Binding along a strand of a cucurbit NB-ARC protein

A binder at this site must satisfy the backbone hydrogen bonding of a β-strand while fitting its side chains to a surface that mixes hydrophobic, polar and charged groups. The target is an NB-ARC domain-containing protein from the Cucurbitaceae, possibly just one domain of it, and the starting design is a 64-residue minibinder.

Target sequence: WTSLFQSLQKLLNTLLSLLDANLTQVEKLKITRESVQHKIHSARRNAEDIKPAVEEWLKKVDDFVRESDEILANEGGHGGLCSTYLVQRHKLSRKASKMVDEVLEMKNEGESFDMVSYKSVIPSVDCSLPKEPDFLDFESRKSIMEQIMDALSDGNVHRIGVYGMGGVGKTMLVKDILRKIVESKKPFDEVVTSTISQTPDFRSIQGQLADTLGLKFEQETIEGRAPILRKRLKMERSILVVLDDVWENIDLETIGIPSVEDHTGCKILFTTRNK

Starting binder sequence: MYEVELPRYKPDSSEFQEGIVIASDDLELLESIGEDLIEFEGWDEAILRNADDPDGEIKRIKRK

Structure prediction before any mutation:
């Protein structure tokens, strides 16, 4: 009887040691994941393509962390029958040991990523690249259009404003952005635009947005049109609303443009001569 | 909701020349965007604020 208790105590101590080692390594893995995620954020801001191996690694890490949390929840919740308890403890011990091996492998893989992305430029082979693409090379800063497109591609960015003197450069910028989105269908499925006058008319703004959507209003009032426009914009999974040459703050809800809480796929780009 | 504002000033002046404002619910993301744009794209500073409070500055990051 005493040797049975000593054997059970040794098994429990082994399980506790394995669970503690697993928790320590999971925390280190989370730190490595955050480091890789920072590199991914930087690479995407530079318009670099993320390597598929890095994306798969992130998915493996997220799945592993979820599985580890489930094991910890089960370990804390079991006080059942003696035979069921021992079987459960043995299964947890074997799984915890396997997970320690897996977490070390994933951590080493994540730390081995020197580059998380492909460079936007082919290695310096003169016959491969026209001069104009090299004009955007790594020694020069990105154009403001590219900076805006990078930010719009982030799922957590909801609105971008561009300020400055005069509207001529801003109008060309808006046209370039619209053309790129229409041609690539990225990062938005649809883009709608309205040019704002110095004395903005909300009814006119609603009409311009509706024209690009193929929407016909039966209502004539701003208040009657707004819910119809809002519903139509929410039908699009991802849509960019471009407001060009804004002179003053505009009440987007009154017009019928959904807030981020109403539609997370609706993003707003506006330009203004002054803030 | 939070914003990061990246102003660009006229040379030898505190007068505003142009700028970008980016809005998100993720303040750490906006700080990272601001730091990257200062370091790699030549913006002068990044001003983090609450979007709902025009005077609610949280942090200001300047080019070193």
């Amino acid at each position: 009887w005493t040797s049975l208790f000593q054997s059970l105590q040794k098994l429990l101590n082994t399980l506790l040691s394995l669970l503690d080692a697993n928790l320590t390594q999971v925390e280190k893995l989370k730190i490595t994941r955050e480091s890789v995620q920072h590199k991914i954020h930087s690479a995407r801001r530079n318009a670099e393509d993320i390597k598929p191996a890095v994306e798969e690694w992130l998915k493996k890490v997220d799945d592993f962390v979820r599985e580890s949390d489930e094991i910890l929840a089960n370990e804390g919740g079991h006080g059942g029958l003696c035979s069921t308890y021992l079987v459960q403890r043995h299964k947890l011990s074997r799984k915890a040991s396997k997970m320690v091996d897996e977490v070390l492998e994933m951590k080493n893989e994540g730390e081995s990523f020197d580059m998380v992305s492909y460079k936007s430029v082919i290695p310096s082979v003169d016959c491969s690249l026209p001069k104009e693409p090299d004009f955007l090379d790594f020694e020069s800063r990105k154009s403001i259009m590219e900076q805006i497109m990078d930010a719009l591609s982030d799922g957590n960015v909801h609105r971008i404003g561009v300020y400055g003197m005069g509207g001529v450069g801003k109008t060309m910028l808006v046209k370039d952005i619209l053309r790129k989105i229409v041609e690539s269908k990225k990062p938005f499925d649809e883009v709608v635009t309205s040019t704002i006058s110095q004395t903005p008319d909300f009814r006119s703004i609603q009409g311009q947005l509706a024209d690009t959507l193929g929407l016909k209003f039966e209502q004539e009032t701003i208040e009657g049109r707004a819910p119809i426009l809002r519903k139509r914009l929410k039908m699009e999974r991802s849509i960019l609303v471009v407001l060009d040459d804004v002179w003053e703050n505009i009440d987007l809800e009154t017009i019928g443009i959904p807030s981020v809480e109403d539609h997370t796929g609706c993003k707003i780009l506006f330009t203004t001569r002054n803030k | 909701m939070y914003e990061v504002e990246l102003p660009r000033y006229k040379p030898d002046s505190s007068e505003f020349q142009e700028g970008i404002v980016i809005a998100s619910d993720d303040l750490e993301l906006l700080e990272s965007i601001g730091e990257d744009l200062i370091e790699f794209e030549g913006w002068d500073e990044a001003i983090l604020r609450n979007a709902d409070d025009p005077d609610g500055e949280i942090k200001r990051i300047k080019r070193k």

All structures and binding outcomes here are computational predictions, and none has been measured. Residues numbered above 64 belong to the target, and the rest to the binder.

At the start, the binder's second strand pairs with the target's, with Gly19, Val21 and Ala23 making backbone hydrogen bonds along the stretch from His158 to Tyr163. The binder's helix and the loop after it lie against the target's Asp154, Asn156 and Gln147. Each design is compared with the best so far, called the baseline.

The first design has serine in place of Glu5, phenylalanine in place of Gly19, alanine in place of Asp36 and threonine in place of Gly42. Glu5 forms a salt bridge with the target's Lys275, Gly19 pairs with Tyr163, Asp36 has no steady contact, and Gly42 grazes Arg141. The result is a large predicted loss. No reliable bound arrangement emerges, so crowding of the strand by the new ring and removal of the salt bridge are only possible explanations.

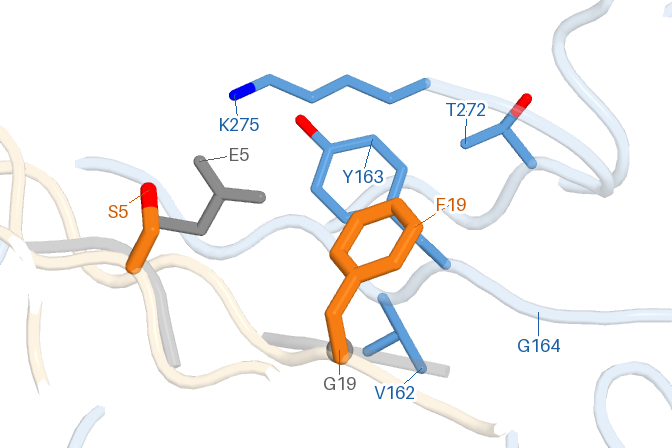
Phenylalanine in place of Gly19 and serine in place of Glu5, overlaid on the earlier pose near Tyr163 and Lys275, with old side chains gray, new ones orange and target residues blue. Throughout, dashed lines are the polar contacts of just the one model drawn; some don't hold up in repeat predictions, and the text doesn't count them.

The next design puts tyrosine in place of Asp25, a loop residue just past the pairing strand that only brushes the target's Asn156 and His158. It is a better predicted binder and becomes the baseline. Tyr25 packs against His158 and hydrogen-bonds to Glu261. Tyrosine probably suits this spot because it offers both a ring for the histidine and a hydroxyl for the carboxylate.

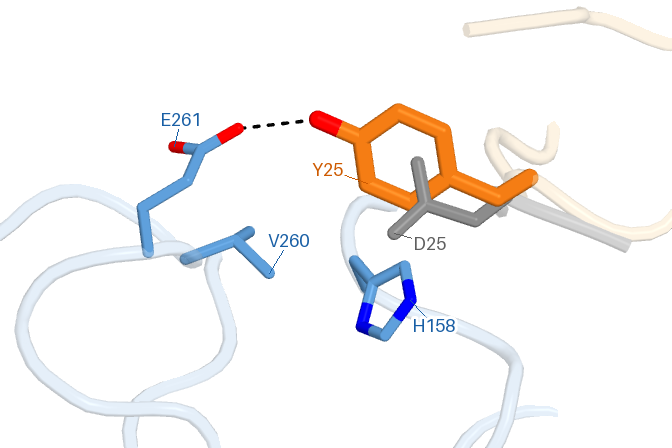
Tyrosine in place of Asp25, with the target's His158, Val260 and Glu261.

One position along comes glutamate in place of Asp26, which lightly touches the target's Asn156. Predicted affinity is essentially unchanged, and the baseline stays. The longer side chain does pack on Asn156, but that contact apparently adds little.

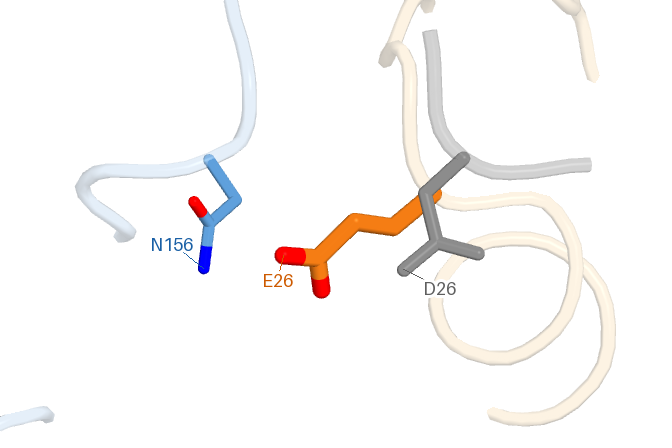
Glutamate in place of Asp26, beside the target's Asn156.

Within the pairing strand, a design tries valine in place of Ile20, which in this baseline packs on the target's Val162. It is expected to be a much weaker binder. Val20 only skims Ile160, Gly161 and Tyr163, and the binder's Glu41 shifts from Lys142 to a hydrogen bond with Gln147. Since valine is just one methyl group smaller, the result suggests that this position needs closely fitted hydrophobic bulk.

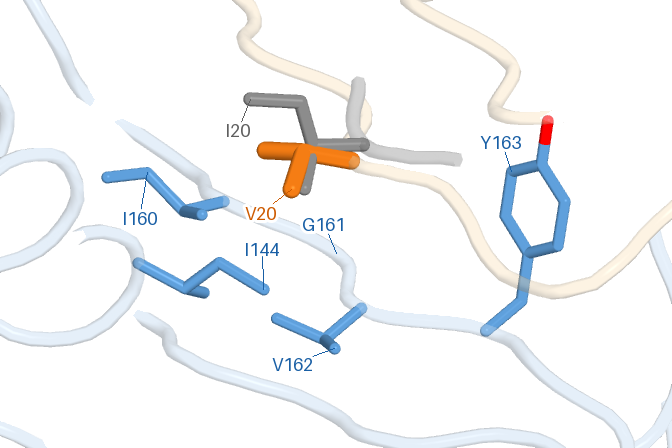
Valine in place of Ile20, with the target's Ile144 and Ile160 through Tyr163.

Toward the ends of that strand come phenylalanine in place of Glu18 and serine in place of Ala23. Glu18 rests on the target's Gly164, while Ala23 pairs with His158 and Arg159 and packs on the arginine. The pair gives a predicted gain, and both are carried forward. Phe18 packs on Ile144 and Met165, whereas Ser23 repeats the alanine's contacts. Covering those hydrophobic residues is the likelier benefit, though neither mutation is tested alone and other contacts also shift.

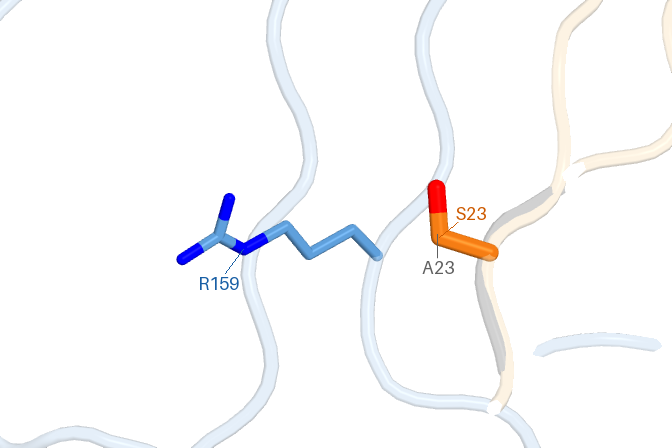
Serine in place of Ala23 beside the target's Arg159, with the old binder overlaid on the new pose.

On the binder's helix, the next mutation is phenylalanine in place of Glu39, which has no steady target contact. This is computed to be unfavorable and is dropped. Phe39 also finds no partner, while Phe16 loses its packing on Lys275 and Glu41 its hydrogen bond to Gln147. The effect may be indirect, as no contact at position 39 explains it.

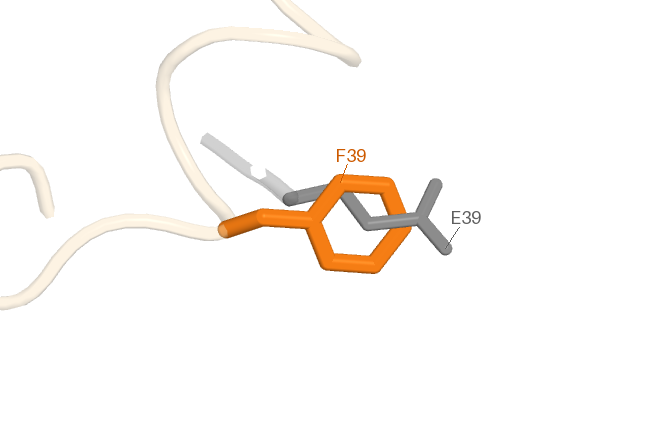
Phenylalanine in place of Glu39, with the old binder overlaid on the new pose and no target residue near enough to draw.

Another design combines lysine in place of Arg8, which grazes the target's Ile144, with serine in place of Phe40, which makes no steady contact. Predicted binding stays about level, and neither is kept. Both new residues lack a steady target contact, consistent with positions outside the main interface.

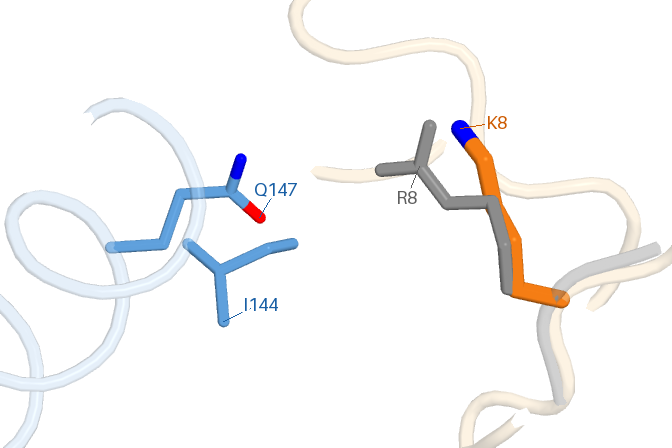
Lysine in place of Arg8, with the target's Ile144 and Gln147.

At the start of the pairing strand comes leucine in place of Gln17, a residue in faint contact with the target's Gly164. The mutation is computed to be neutral, so glutamine stays. Leu17 merely brushes Gly164 and Met165, probably burying too little surface to matter.

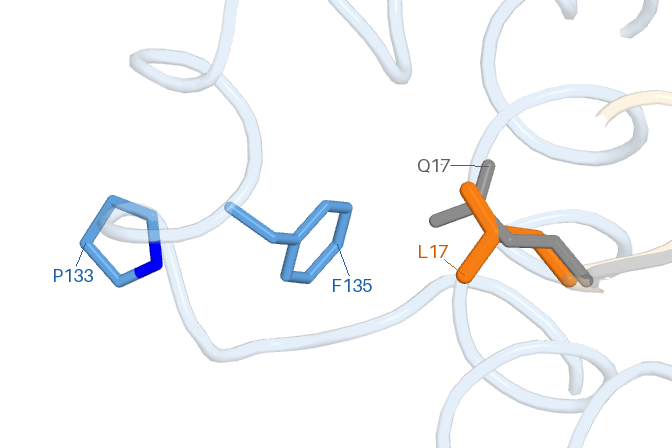
Leucine in place of Gln17, with the target's Pro133 and Phe135.

The following design has valine in place of Gly19 and tyrosine in place of Ser23. Gly19 pairs with the target's Tyr163, and Ser23 pairs with His158 and Arg159 while packing on the latter. It is a poorer predicted binder. The backbone bonds survive, Val19 packs on Tyr163, and Tyr23 reaches Phe270. However, the binder's Glu5 and Phe16 lose their hold on Tyr163, with Glu5 turning to Lys275. The added bulk may displace useful contacts, though either mutation could be responsible.

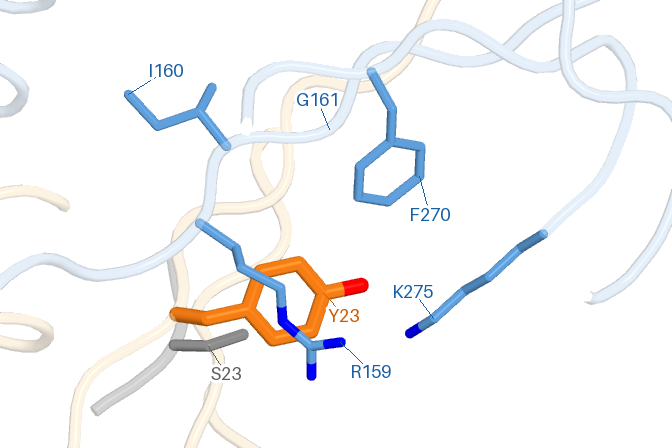
Tyrosine in place of Ser23, with the target's Arg159 through Gly161, Phe270 and Lys275.

Next are glutamine in place of Ile33, which grazes the target's Val157, and histidine in place of Glu41, which packs on and hydrogen-bonds to Gln147. There is no clear predicted gain or loss, and the baseline holds. Gln33 makes only light contacts, and His41 keeps the packing without the hydrogen bond, suggesting that this bond is dispensable here.

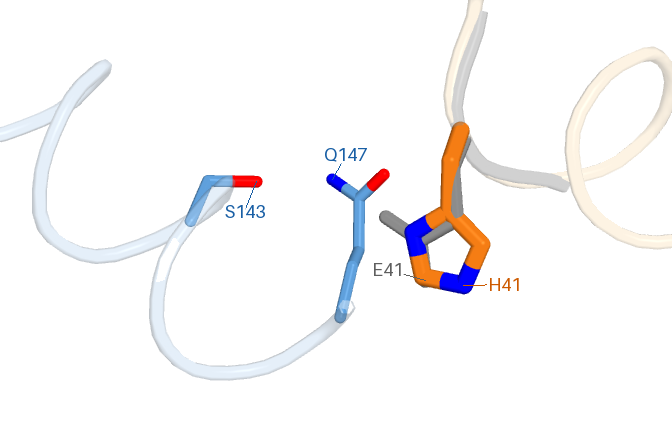
Histidine in place of Glu41, with the target's Ser143 and Gln147.

A broader design carries leucine in place of Phe16, valine in place of Ile20, isoleucine in place of Val21 and tyrosine in place of Asp36. Phe16 packs on the target's Tyr163, Gly164 and Lys275, Ile20 now sits lightly against the target strand, Val21 pairs with and packs on Gly161, and Asp36 has no steady partner. Predicted affinity is lower. Leu16 loses the phenylalanine's contacts, Val20 touches only lightly, Ile21 packs on Tyr163, and Tyr36 stays clear of the target. Val20 is a plausible cause given its effect alone, but the other mutations may contribute.

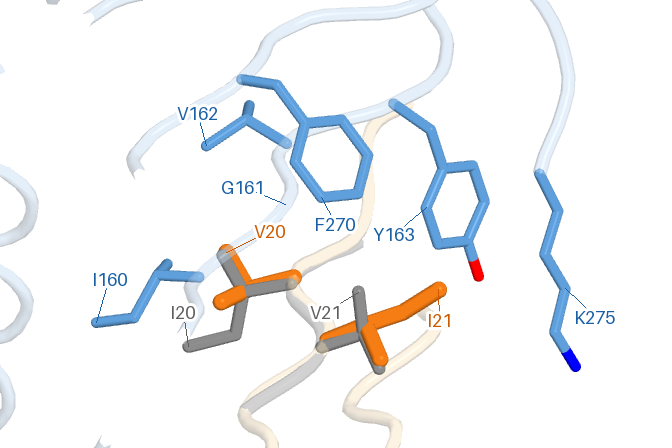
Isoleucine in place of Val21 and valine in place of Ile20, with the target's Ile160 through Tyr163, Phe270 and Lys275.

A single mutation follows, histidine in place of Ile20, whose contacts with the target's Gly161, Val162 and Tyr163 are light. The predicted loss is large, and no dependable complex is found. Together with the valine result, this suggests that isoleucine's shape and hydrophobicity matter more than its modest contacts imply, perhaps by supporting the binder's own strand.

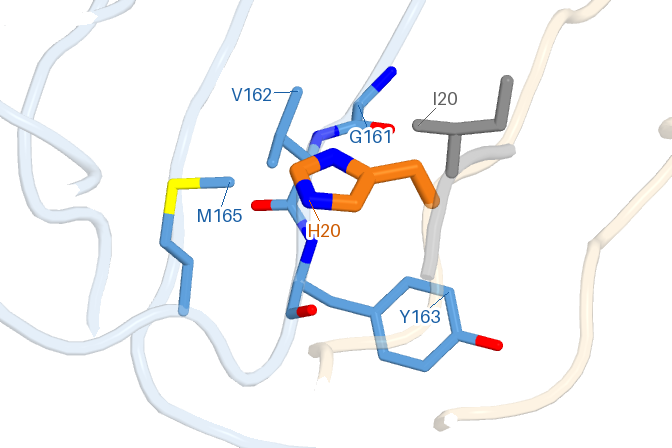
Histidine in place of Ile20, overlaid on the earlier pose near the target's Gly161, Val162, Tyr163 and Met165.

The next design has proline in place of Val21, glutamate in place of Tyr25, lysine in place of Leu29 and lysine in place of Asp36. Val21 pairs with the target's Gly161, Tyr25 packs on His158 and Val260, Leu29 packs on Asp154 and Asn156, and Asp36 lacks a steady contact. This is a far poorer predicted binder. Pro21 keeps a backbone bond to Gly161, Glu25 makes one to Asn156, Lys29 forms a salt bridge with Asp150, and Lys36 packs on Gln147. These contacts probably cannot offset losing the tyrosine ring and placing proline, which has no amide hydrogen to donate, within the strand.

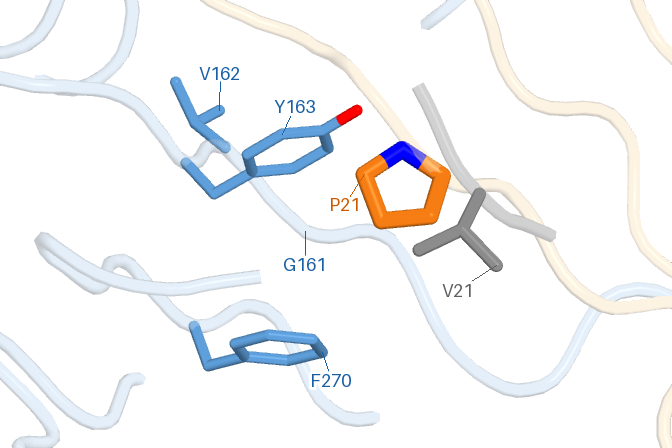
Proline in place of Val21, with the target's Gly161, Val162, Tyr163 and Phe270.

Another combination has isoleucine in place of Pro7, proline in place of Phe16, leucine in place of Gln17 and isoleucine in place of Val21. Pro7 grazes the target's Tyr163, Phe16 packs on Tyr163, Gly164 and Lys275, Gln17 brushes Gly164, and Val21 pairs with Gly161. The design is expected to be a stronger binder, and all four mutations enter the baseline. Ile7 and Pro16 only graze Tyr163, but Ile21 packs on it, Leu17 reaches Phe135, and Glu5 gains a salt bridge with Lys275. Leu17 alone was neutral and Ile21 appeared in a predicted loss, so the benefit may depend on the combination, perhaps with proline reshaping the loop to position the leucine.

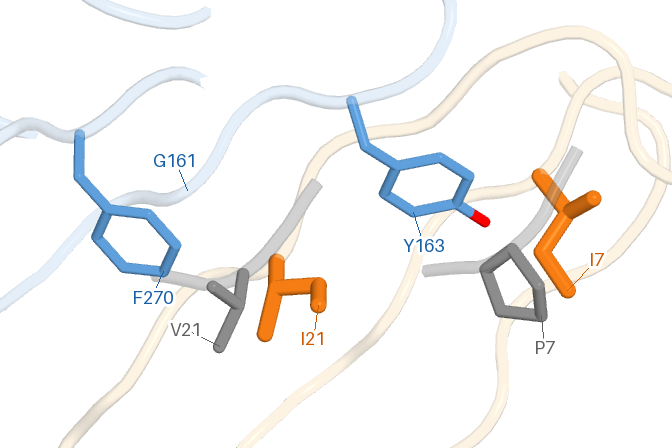
Isoleucine in place of both Val21 and Pro7, with the target's Gly161, Tyr163 and Phe270.

From there, a design tries phenylalanine in place of Ile7, glutamate in place of both Leu17 and Phe18, and leucine in place of Phe40. Ile7 grazes the target's Tyr163, Leu17 packs on Phe135, Phe18 packs on Ile144, Gly164 and Met165, and Phe40 has no steady contact. The set is computed to be unfavorable. Positions 7 and 40 behave as before, but Glu17 loses Phe135 and Glu18 loses Ile144. Carboxylates are likely a poor match for these hydrophobic partners.

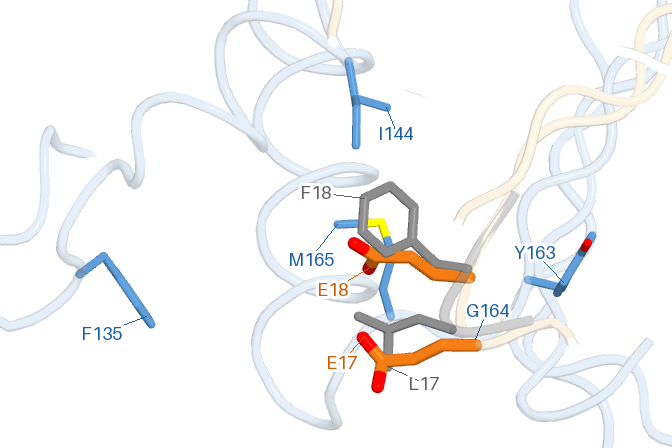
Glutamate in place of both Phe18 and Leu17, with the target's Phe135, Ile144 and Tyr163 through Met165.

In a binder loop comes threonine in place of Ser13, which has no steady target contact. Predicted affinity is about the same, and serine stays. Thr13 finds no partner either, so its extra methyl group presumably has nothing to pack against.

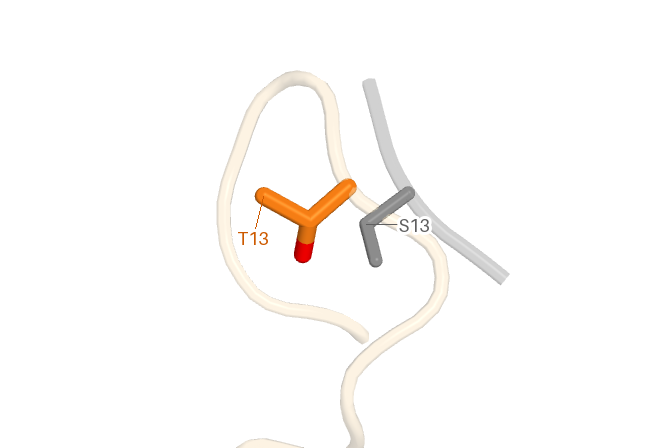
Threonine in place of Ser13, with no target residue near enough to draw.

Glutamate in place of both Leu17 and Phe18 appears again, now with asparagine in place of Tyr25 and leucine in place of Glu41. Leu17 and Phe18 cover the target's Phe135, Ile144 and Met165, Tyr25 engages His158, Val260 and Glu261, and Glu41 hydrogen-bonds to Ser143 and Gln147. Predicted affinity is much lower. The glutamates again miss Phe135 and Ile144, Asn25 only brushes Asn156 and His158, and Leu41 packs on Gln147 without hydrogen bonds. Stripping packing from both ends of the strand plausibly explains why this predicted loss exceeds that of the earlier design with these glutamates.

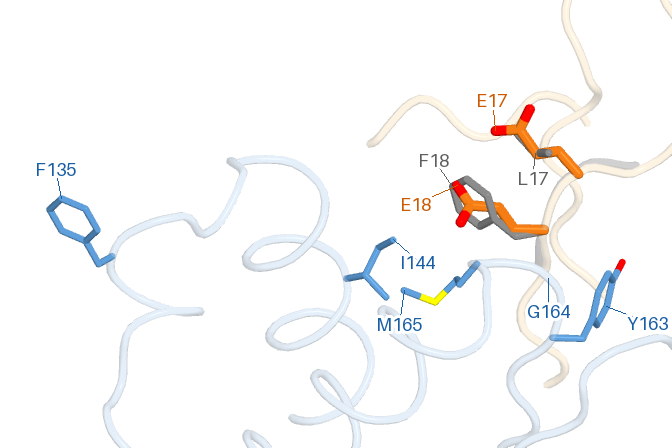
Glutamate in place of both Phe18 and Leu17 in this design, with the target's Phe135, Ile144 and Tyr163 through Met165.

A further design has tyrosine in place of Leu6, aspartate in place of Glu31, asparagine in place of Glu35 and tryptophan in place of Glu41. Leu6 grazes the target's Tyr163, Glu31 and Glu35 have no steady contacts, and Glu41 hydrogen-bonds to Ser143 and Gln147. The outcome is a large predicted loss. Trp41 packs on Gln147 without those bonds, the other mutated positions gain nothing, and the binder's Met1 leaves His158. Since His41 was tolerated without hydrogen bonds, the contacts do not fully explain this. Tryptophan's bulk may contribute, as may the lower helix propensity of aspartate and asparagine.

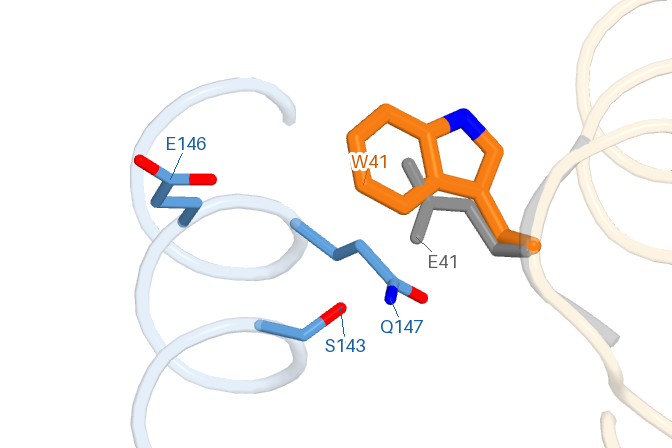
Tryptophan in place of Glu41, with the target's Ser143, Glu146 and Gln147.

The best design overall is the baseline carrying Ile7, Pro16, Leu17, Phe18, Ile21, Ser23 and Tyr25. It is a far better predicted binder than the starting design, and its interface is modelled with confidence.

Final binder sequence: MYEVELIRYKPDSSEPLFGIIISSYDLELLESIGEDLIEFEGWDEAILRNADDPDGEIKRIKRK

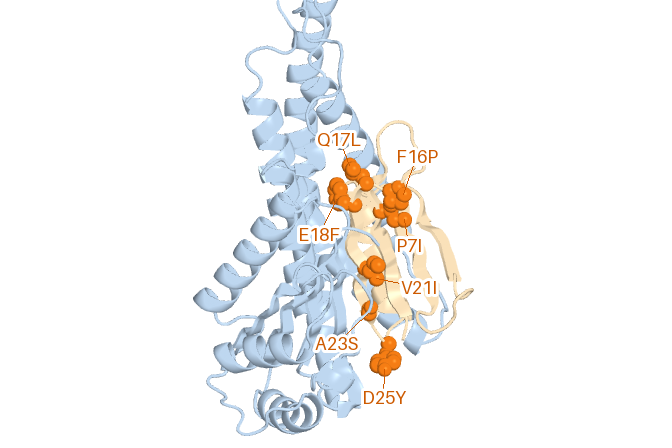
The whole final complex, with the target pale blue, the binder pale orange and side chains that differ from the start as orange spheres.

For this target, the predictions favor a regular binder strand that pairs through positions 19, 21 and 23 with the target's Tyr163, Gly161, Arg159 and His158. Within it, they favor isoleucine at 20, valine or isoleucine at 21, and small residues at 19 and 23, although the evidence for those three pairing positions comes from combined mutations. Ile22, which packs on Val157 and Ile160, is never varied.

At the strand's ends, the predictions favor larger side chains. Tyrosine at 25, against His158 and Glu261, is the only mutation to give a predicted gain alone. At the other end, phenylalanine at 18 covers Ile144 and Met165, and leucine at 17 reaches Phe135 in the design that also has Pro16. Glu5 and Glu41 supply polar contacts to Lys275 and to Ser143 and Gln147, though neither is shown to be essential.

The predictions argue most clearly against valine or histidine at 20. They also disfavor phenylalanine at 39 and combinations that put proline at 21, glutamates at 17 and 18, or a short polar or acidic residue at 25. Conservative changes at the edge of the interface offer little predicted benefit.